The target is a rod shape-determining protein from an uncultured Dysosmobacter species, possibly a single domain of it. Its binding site combines strand residues, several of them aromatic or basic, with nearby loop and helix residues. The binder is a 66-residue minibinder with three helices.

Target sequence: MREGMLSAQTLDDWCLQYKPSRLTILNLKTGQQLQEPSLVAAKYRLEERTGTNRATGETRTFSFKVLERYLAAGEEARAYENTPDVMVFSPFRDGQVAQYGGAEYLFRELIRRVSPKIRILKPVLCIKVQEHTTDVEERAIVDLGIQAGAGKVLLYQEPLSLILDHRENFREMRNAMIVDIQPQKEF

Starting binder: MSREEYERAIRRALEEDGEDGTFDEIEEAFEEALEILEENAGTAEASDKLFNVRSALDAFREMERQ

Co-folded model of the target and the binder:
């Protein structure tokens, strides 16, 4: 059980307890930019199990939800809020990855939306992190970017630091994309 | 662990025809899947299944508390 992430919470609790962050993605080559709520819609099925108490012979049944596939990301996910067997939720909590598969789907979809039709190289993904982000949380964000299709992930807190720290790589950042995961309040 | 053993543990925990049984057997199936998935965390597939198994185990333990 990971502390500080979706530990001890069910899918229902997550959907009811959390307002989504906003995510901004900017393609540095084209200048194309999107801002989307950090939301995904995922289809689930209900599963049921019946257990027997070995000592008494008494039986009890319980049920749980199993996510099967993602249907939509960003604002499009809101269209599913009243759809049977679909959950709409944010895979991020307080700017951190709370549910990895949904976060990966969200990043993959947003990268696709700001990518050119012909993309030969995997992008360099530059992801803003908050000053209180731990090393473990940073590792999760790097792994997320790679799995979502980036060839390289660079983390930054301030835009100028990104430029100064990676000056020699800047000419090779033709496919670089900037990602900023923001709480709902202003930055 | 072989790929087949990995997939069998996951099916036992999450699939529609997962096992009924004693409470201990059901909990063991969830816990085995959880251990396997935690060792393979970091992929989208494993992460989704990990989340589902954690949710299932929480539901089981809530049922036991009643």
């Amino acid at each position: 059980m990971r502390e500080g992430m979706l530990s001890a919470q069910t899918l229902d609790d997550w959907c009811l307890q959390y307002k989504p962050s906003r995510l901004t993605i900017l393609n540095l080559k084209t200048g194309q930019q999107l801002q989307e709520p950090s939301l995904v819609a995922a289809k689930y099925r209900l599963e049921e199990r019946t257990g027997t108490n070995r000592a008494t012979g008494e039986t009890r049944t319980f049920s749980f939800k199993v996510l099967e596939r993602y249907l939509a990301a960003g604002e499009e996910a809101r269209a599913y809020e009243n759809t049977p067997d679909v959950m709409v939720f944010s895979p991020f909590r307080d700017g951190q990855v709370a549910q990895y598969g949904g976060a990966e789907y969200l990043f993959r979809e947003l990268i696709r939306r700001v990518s050119p039709k012909i993309r030969i190289l995997k992008p360099v993904l530059c992801i803003k992190v908050q000053e209180h982000t731990t090393d473990v949380e940073e590792r999760a964000i790097v792994d997320l970017g790679i799995q979502a299709g980036a060839g390289k992930v660079l983390l930054y807190q301030e835009p100028l630091s990104l430029i100064l720290d990676h000056r020699e790589n800047f000419r090779e950042m033709r496919n670089a994309m900037i990602v900023d995961i923001q709480p709902q309040k202003e930055f | 662990m072989s790929r087949e053993e990995y997939e069998r543990a996951i099916r036992r925990a999450l699939e529609e025809d997962g096992e009924d049984g004693t409470f201990d057997e059901i909990e063991e199936a969830f816990e085995e899947a959880l251990e396997i998935l935690e060792e393979n965390a970091g992929t989208a597939e494993a992460s989704d299944k990990l989340f589902n198994v954690r949710s299932a185990l929480d539901a089981f333990r809530e049922m036991e508390r009643q």

All structures and binding effects here are model predictions, not experimental findings. Each trial makes substitutions in the best binder so far, called the parent, and is compared with it.

## Trial 1: Position 14

Does L14Q strengthen or weaken the complex? It is predicted to weaken it. In the binder's first helix, L14 makes a backbone hydrogen bond to target R45, whereas glutamine has no steady contact. The bond from binder E15 to target R49 also disappears. Glutamine has the same backbone groups, so the polar side chain probably acts indirectly, by shifting the helix end. L14 stays.

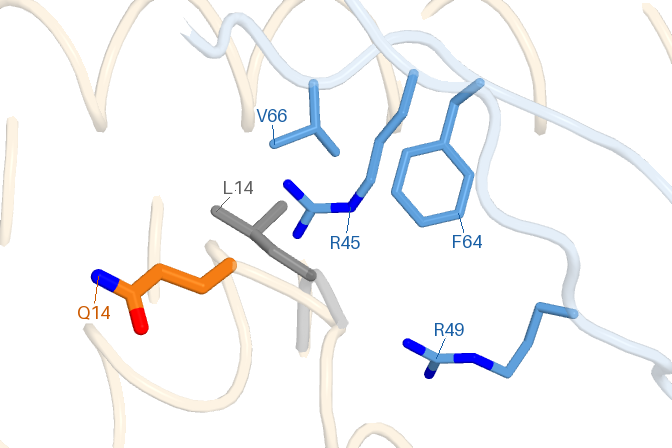
L14Q near target R45, R49, F64 and V66, with the old side chain gray, the new one orange and target residues blue. Each close-up shows one of several predicted models, with close polar atoms joined by dashes; the text counts only contacts that most of the models share.

## Trial 2: Positions 15, 16, 50 and 64

Do E15Q, E16I, L50I and E64Q undermine what the parent does well? Yes, predicted binding is far worse. Binder Q15 packs and hydrogen-bonds with target R49, but I16, in the following loop, loses the contacts with target R45 and E47. Binder D20 and G21 also lose their hydrogen bonds to target T50, while positions 50 and 64 contribute little before or after. A displaced loop may be the cost, though no single substitution can be blamed. None is kept.

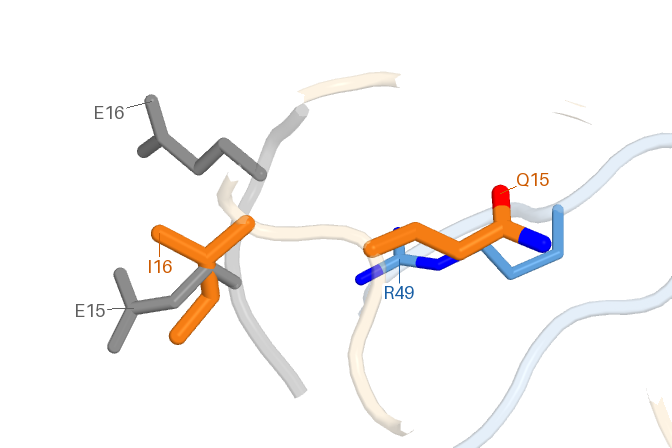
E15Q and E16I beside target R49, with the old binder laid onto the new pose.

## Trial 3: Position 16

Can you tell whether E16K gives the target a stronger partner? The prediction is an equivalent one. Binder E16 packs against target R45 and E47, placing its negative charge near that of E47. Lysine removes this repulsion and keeps the backbone hydrogen bond to E47, but loses the packing. The effects may cancel, and the parent is unchanged.

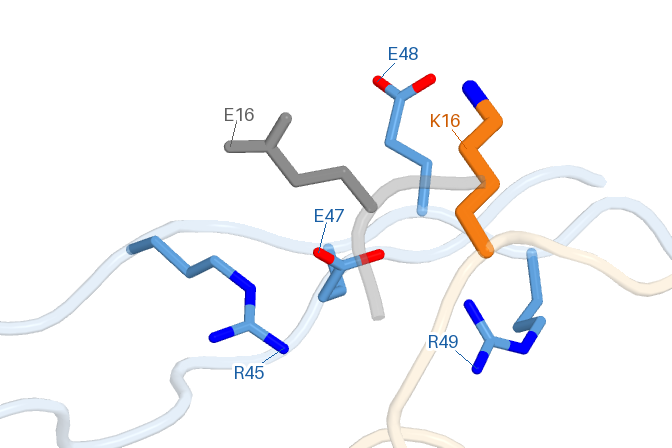
E16K near target R45, E47, E48 and R49.

## Trial 4: Positions 20, 48, 54 and 60

Do D20P, D48N, R54Y and F60Y strengthen or weaken the complex? They greatly weaken it in the model, leaving no reliable pose. In the parent, loop residue D20 hydrogen-bonds to the backbone of target T50. On the binder's third helix, D48 bonds to target Y70 and Q99, F60 rests against target F62, and R54 has no steady partner. Proline restricts a loop and asparagine alters hydrogen bonding, but their effects cannot be separated from the others. All are discarded.

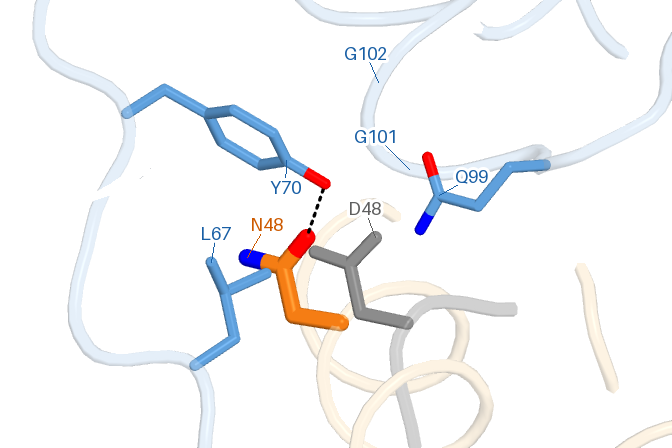
D48N among target L67, Y70, Q99, G101 and G102.

## Trial 5: Positions 42, 56, 64 and 65

Do G42N, A56G, E64A and R65A undermine the parent? Yes, expected binding falls sharply, and the binder cannot be placed with confidence. Of these binder residues, only A56 makes a firm contact, with target F64. Glycine removes that packing methyl group and can loosen a helix, but the contacts do not identify a cause. The parent stays.

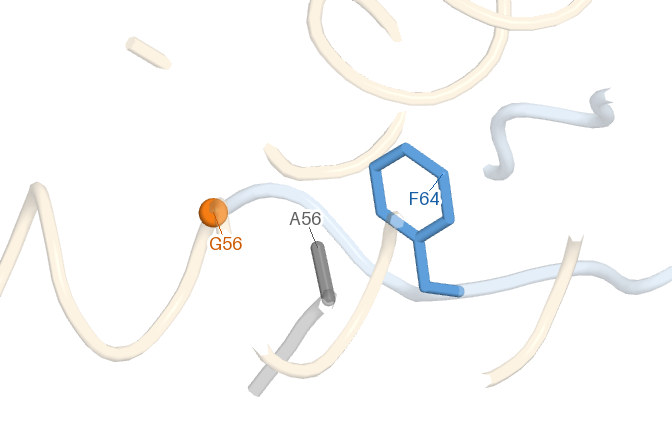
A56G beside target F64, with the variant laid onto the earlier design's pose.

## Trial 6: Positions 47, 54, 55 and 64

Would S47A, R54K, S55D and E64Q give the target a stronger partner? No, a much weaker one is predicted, with no dependable pose. All lie on the binder's third helix, where S47 packs against target Y100 and S55 grazes target L11 and K65. Losing a hydroxyl or adding a charge at this surface could be costly, but neither is tested alone. The set is dropped.

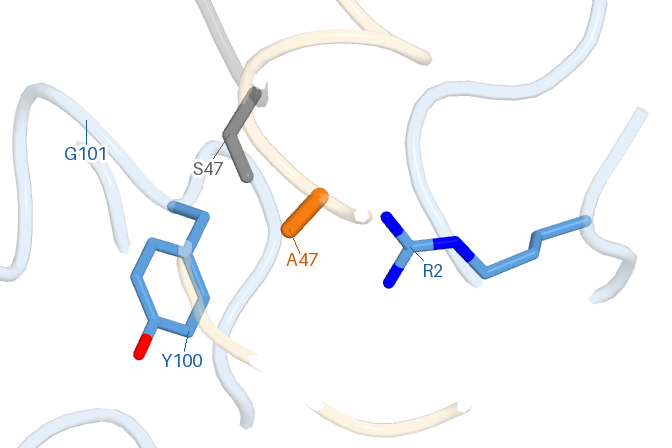
S47A near target R2, Y100 and G101, with the variant laid onto the earlier design's pose.

## Trial 7: Position 20

Does D20L strengthen or weaken the complex? It weakens the modelled complex severely, and no convincing pose remains. Binder D20 packs against target T50 and hydrogen-bonds to its backbone. Leucine is similar in size, but its side chain cannot accept a hydrogen bond, which suggests that a polar group helps position or shape this loop. D20 stays.

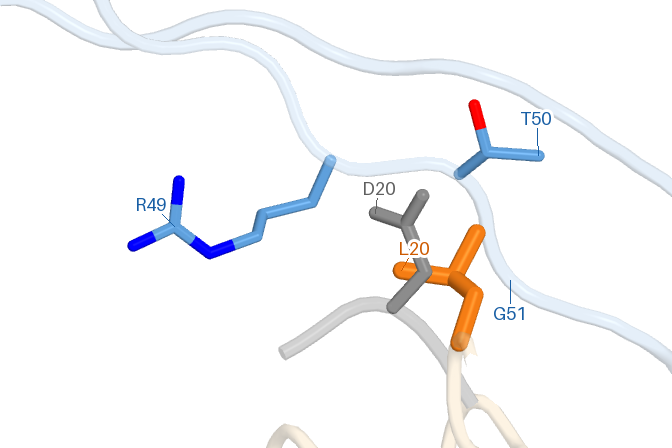
D20L near target R49, T50 and G51, with the variant laid onto the earlier design's pose.

## Trial 8: Position 50

Does L50I undermine the parent? No, it keeps pace in the prediction. Neither hydrophobic side chain at this third-helix position touches the target steadily. The decline in trial 2 therefore probably involves the other substitutions. L50 is retained.

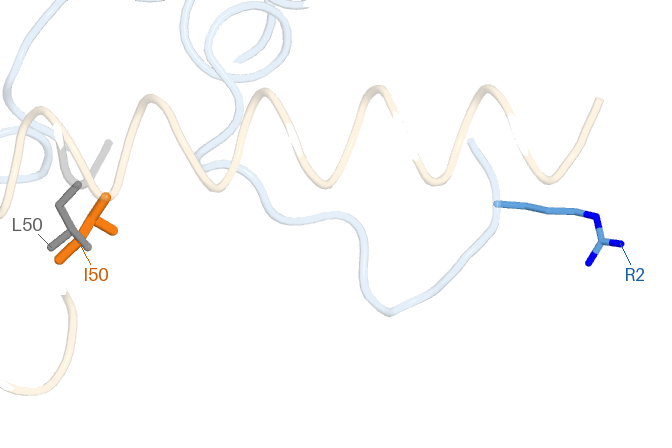
L50I with target R2.

## Trial 9: Position 16 again

Can you tell whether E16G makes a stronger partner? It does, according to the model. Glycine gives up the contacts with target R45 and E47 and only brushes target R49. Binder L14, E15 and D20 lose hydrogen bonds too, but the third helix gains contacts: D48 with target L67, S55 with the backbone of target K65, and A59 with target F64.

Relief of charge repulsion seems insufficient as an explanation, since lysine brings no gain. A more flexible loop may let the binder settle differently. E16G enters the parent.

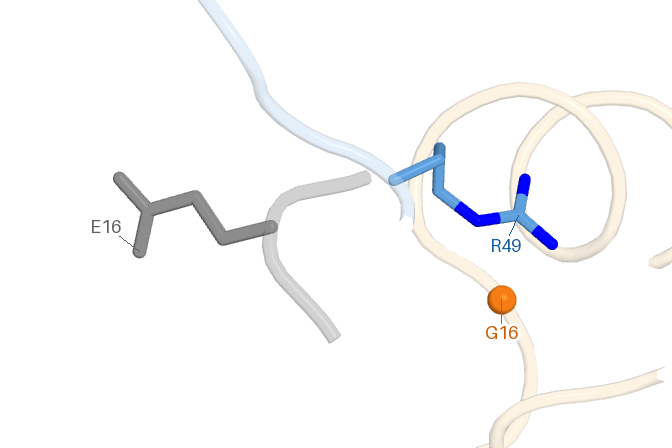
E16G near target R49, with the old binder laid onto the new pose.

## Trial 10: Positions 23, 47, 55 and 66

Do F23Q, S47R, S55E and Q66Y strengthen or weaken the complex? They are predicted to weaken it greatly, with no trustworthy pose. Binder F23, on the second helix, packs against target G51, T52, N53 and R60, a surface glutamine would probably cover less well. Binder S47 and S55 hydrogen-bond to the backbones of target Y100 and K65, where long, charged replacements may not fit, while Q66 hardly reaches the target. The cause remains unresolved, and none is kept.

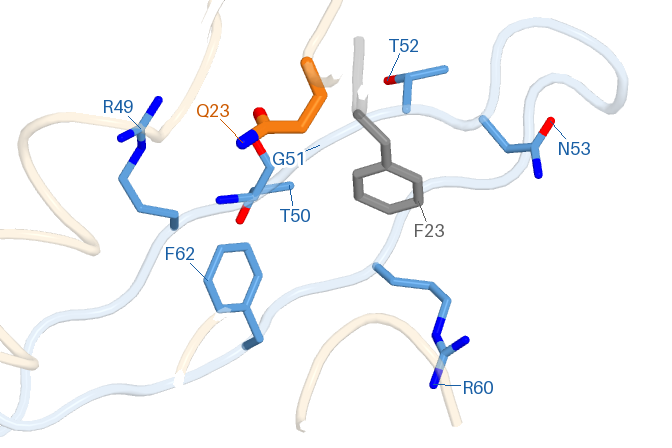
F23Q near target G51, T52, N53, R60 and F62, with the variant laid onto the earlier design's pose.

## Trial 11: Position 21

Does G21L undermine the parent? Yes, predicted binding is worse. This loop position keeps its backbone hydrogen bond with target T52, but binder D20 stops packing against target T50, and binder D48 against target L67 and Y70. Leucine's bulk or narrower range of backbone angles may shift the whole binder. G21 stays.

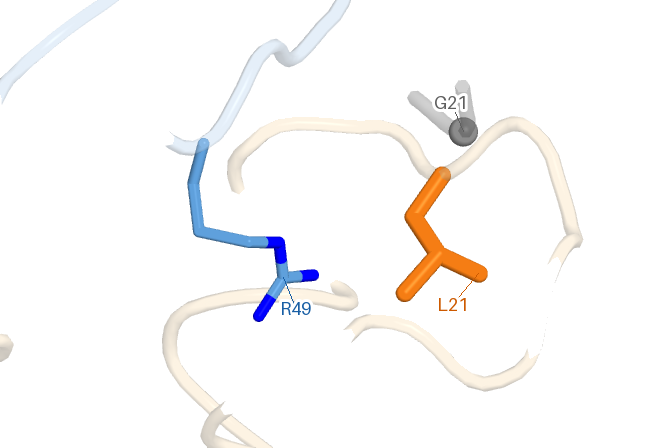
G21L near target R49.

## Trial 12: Positions 42, 52, 56 and 66

Would G42R, N52G, A56G and Q66K give the target a stronger partner? Yes, a stronger one is predicted. Binder loop position 42 goes from grazing target Y100 to making a backbone hydrogen bond with it, although the arginine sits near the like charge of target R139. N52G gives up packing on target V66 and a bond to L67, A56G reduces packing on target F64 to a light touch, and K66 remains peripheral.

Elsewhere, binder R12 gains a backbone bond to target R49, F30 packs against target F64, and S47 bonds to target Q99. Smaller side chains may let the third helix seat better, but the credit belongs to the set, especially as A56G also appears in the much weaker variant of trial 5. All four enter the parent.

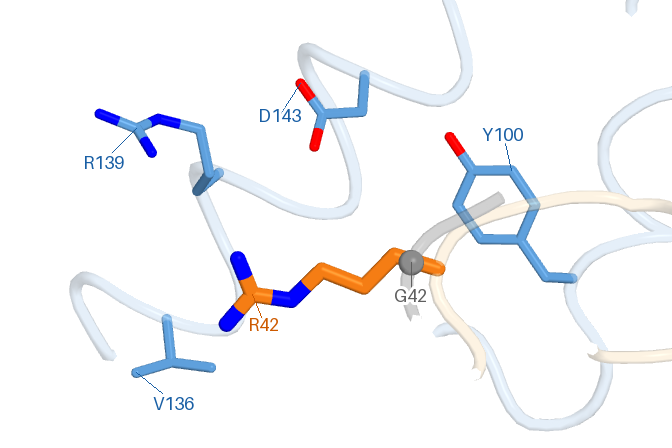
G42R near target Y100, V136, R139 and D143.

## Trial 13: Position 55

Does S55N strengthen or weaken the complex? Neither, as modelled. Asparagine keeps serine's hydrogen bond to the backbone of target K65 but loses its packing there. Binder R42 gains packing on target A140, and F51 on target V66. Either small, neutral polar side chain appears to serve, and S55 is retained.

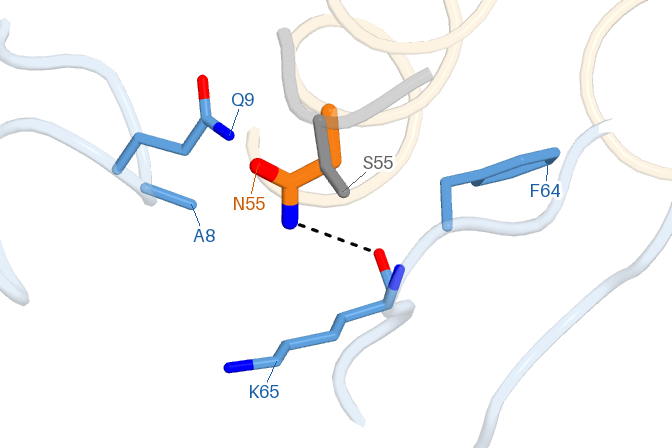
S55N near target A8, Q9, F64 and K65.

## Trial 14: Positions 15, 42, 56 and 60

Do E15M, R42H, G56L and F60Y undermine the parent? Yes, computed binding is far worse, and the pose becomes uncertain. In the parent, E15 skims target R49, R42 bonds to target Y100, G56 lies near target F62 and F64, and F60 packs against F62. Leucine could crowd those rings, and tyrosine adds a hydroxyl to a nonpolar contact. F60Y also features in trial 4, but is never isolated. The set is discarded.

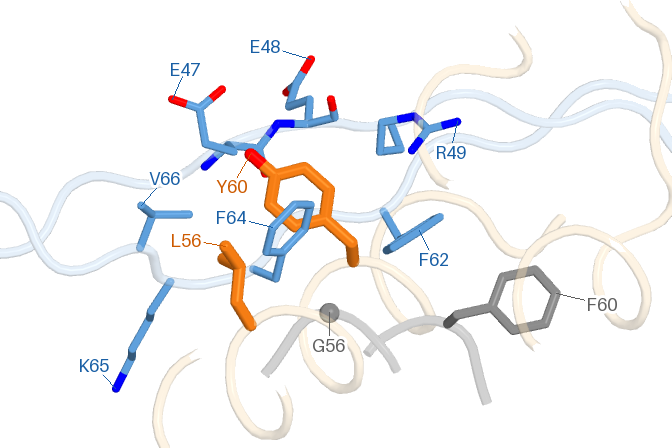
F60Y and G56L near target F62, F64, K65 and V66, with the variant laid onto the earlier design's pose.

## Trial 15: Position 34

Can you tell whether L34E makes a stronger partner? It makes an equivalent one in the prediction. This second-helix position has no steady target contact with either side chain, which probably explains why the added charge matters little. L34 stays.

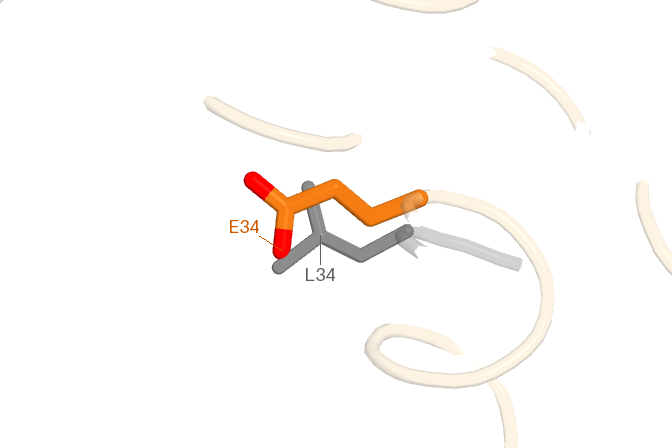
L34E, with no target residue close enough to be drawn.

## What this target wants

The best design comes from trial 12 and carries E16G, G42R, N52G, A56G and Q66K. Its interface is modelled with confidence, and it is predicted to bind better than the starting binder.

Final binder: MSREEYERAIRRALEGDGEDGTFDEIEEAFEEALEILEENARTAEASDKLFGVRSGLDAFREMERK

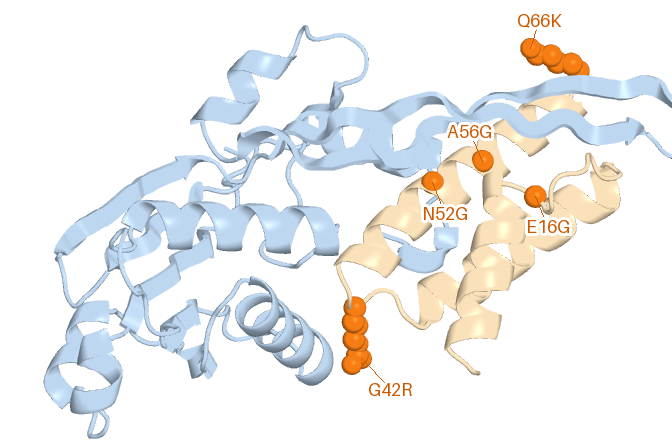
The final complex, with the target pale blue, the binder pale orange and side chains that differ from the start as orange spheres.

The predictions favor a hydrophobic face against the target's strands. Binder L14, I26, F30, F60 and M63 cover target F62 and F64, while F23 lies across target G51 to N53 and R60. Binder F51 meets target K65, L67 and M87. Most of these roles are inferred from contacts rather than single substitutions.

Around that face, the predictions favor compact polar side chains: binder D20 at target T50, S47 at target Q99 to G101, D48 at target Y70 and Q99, and serine or asparagine at 55 for the backbone of target K65. Glycine suits binder loop positions 16 and 21, while R42, G52, G56 and K66 are supported only as a group.

The models argue against leucine at binder positions 20 and 21 and glutamine at 14. Changing several contacting residues at once usually lowers predicted binding, and the substitutions tried at 34 and 50, which make no steady target contact, offer no gain.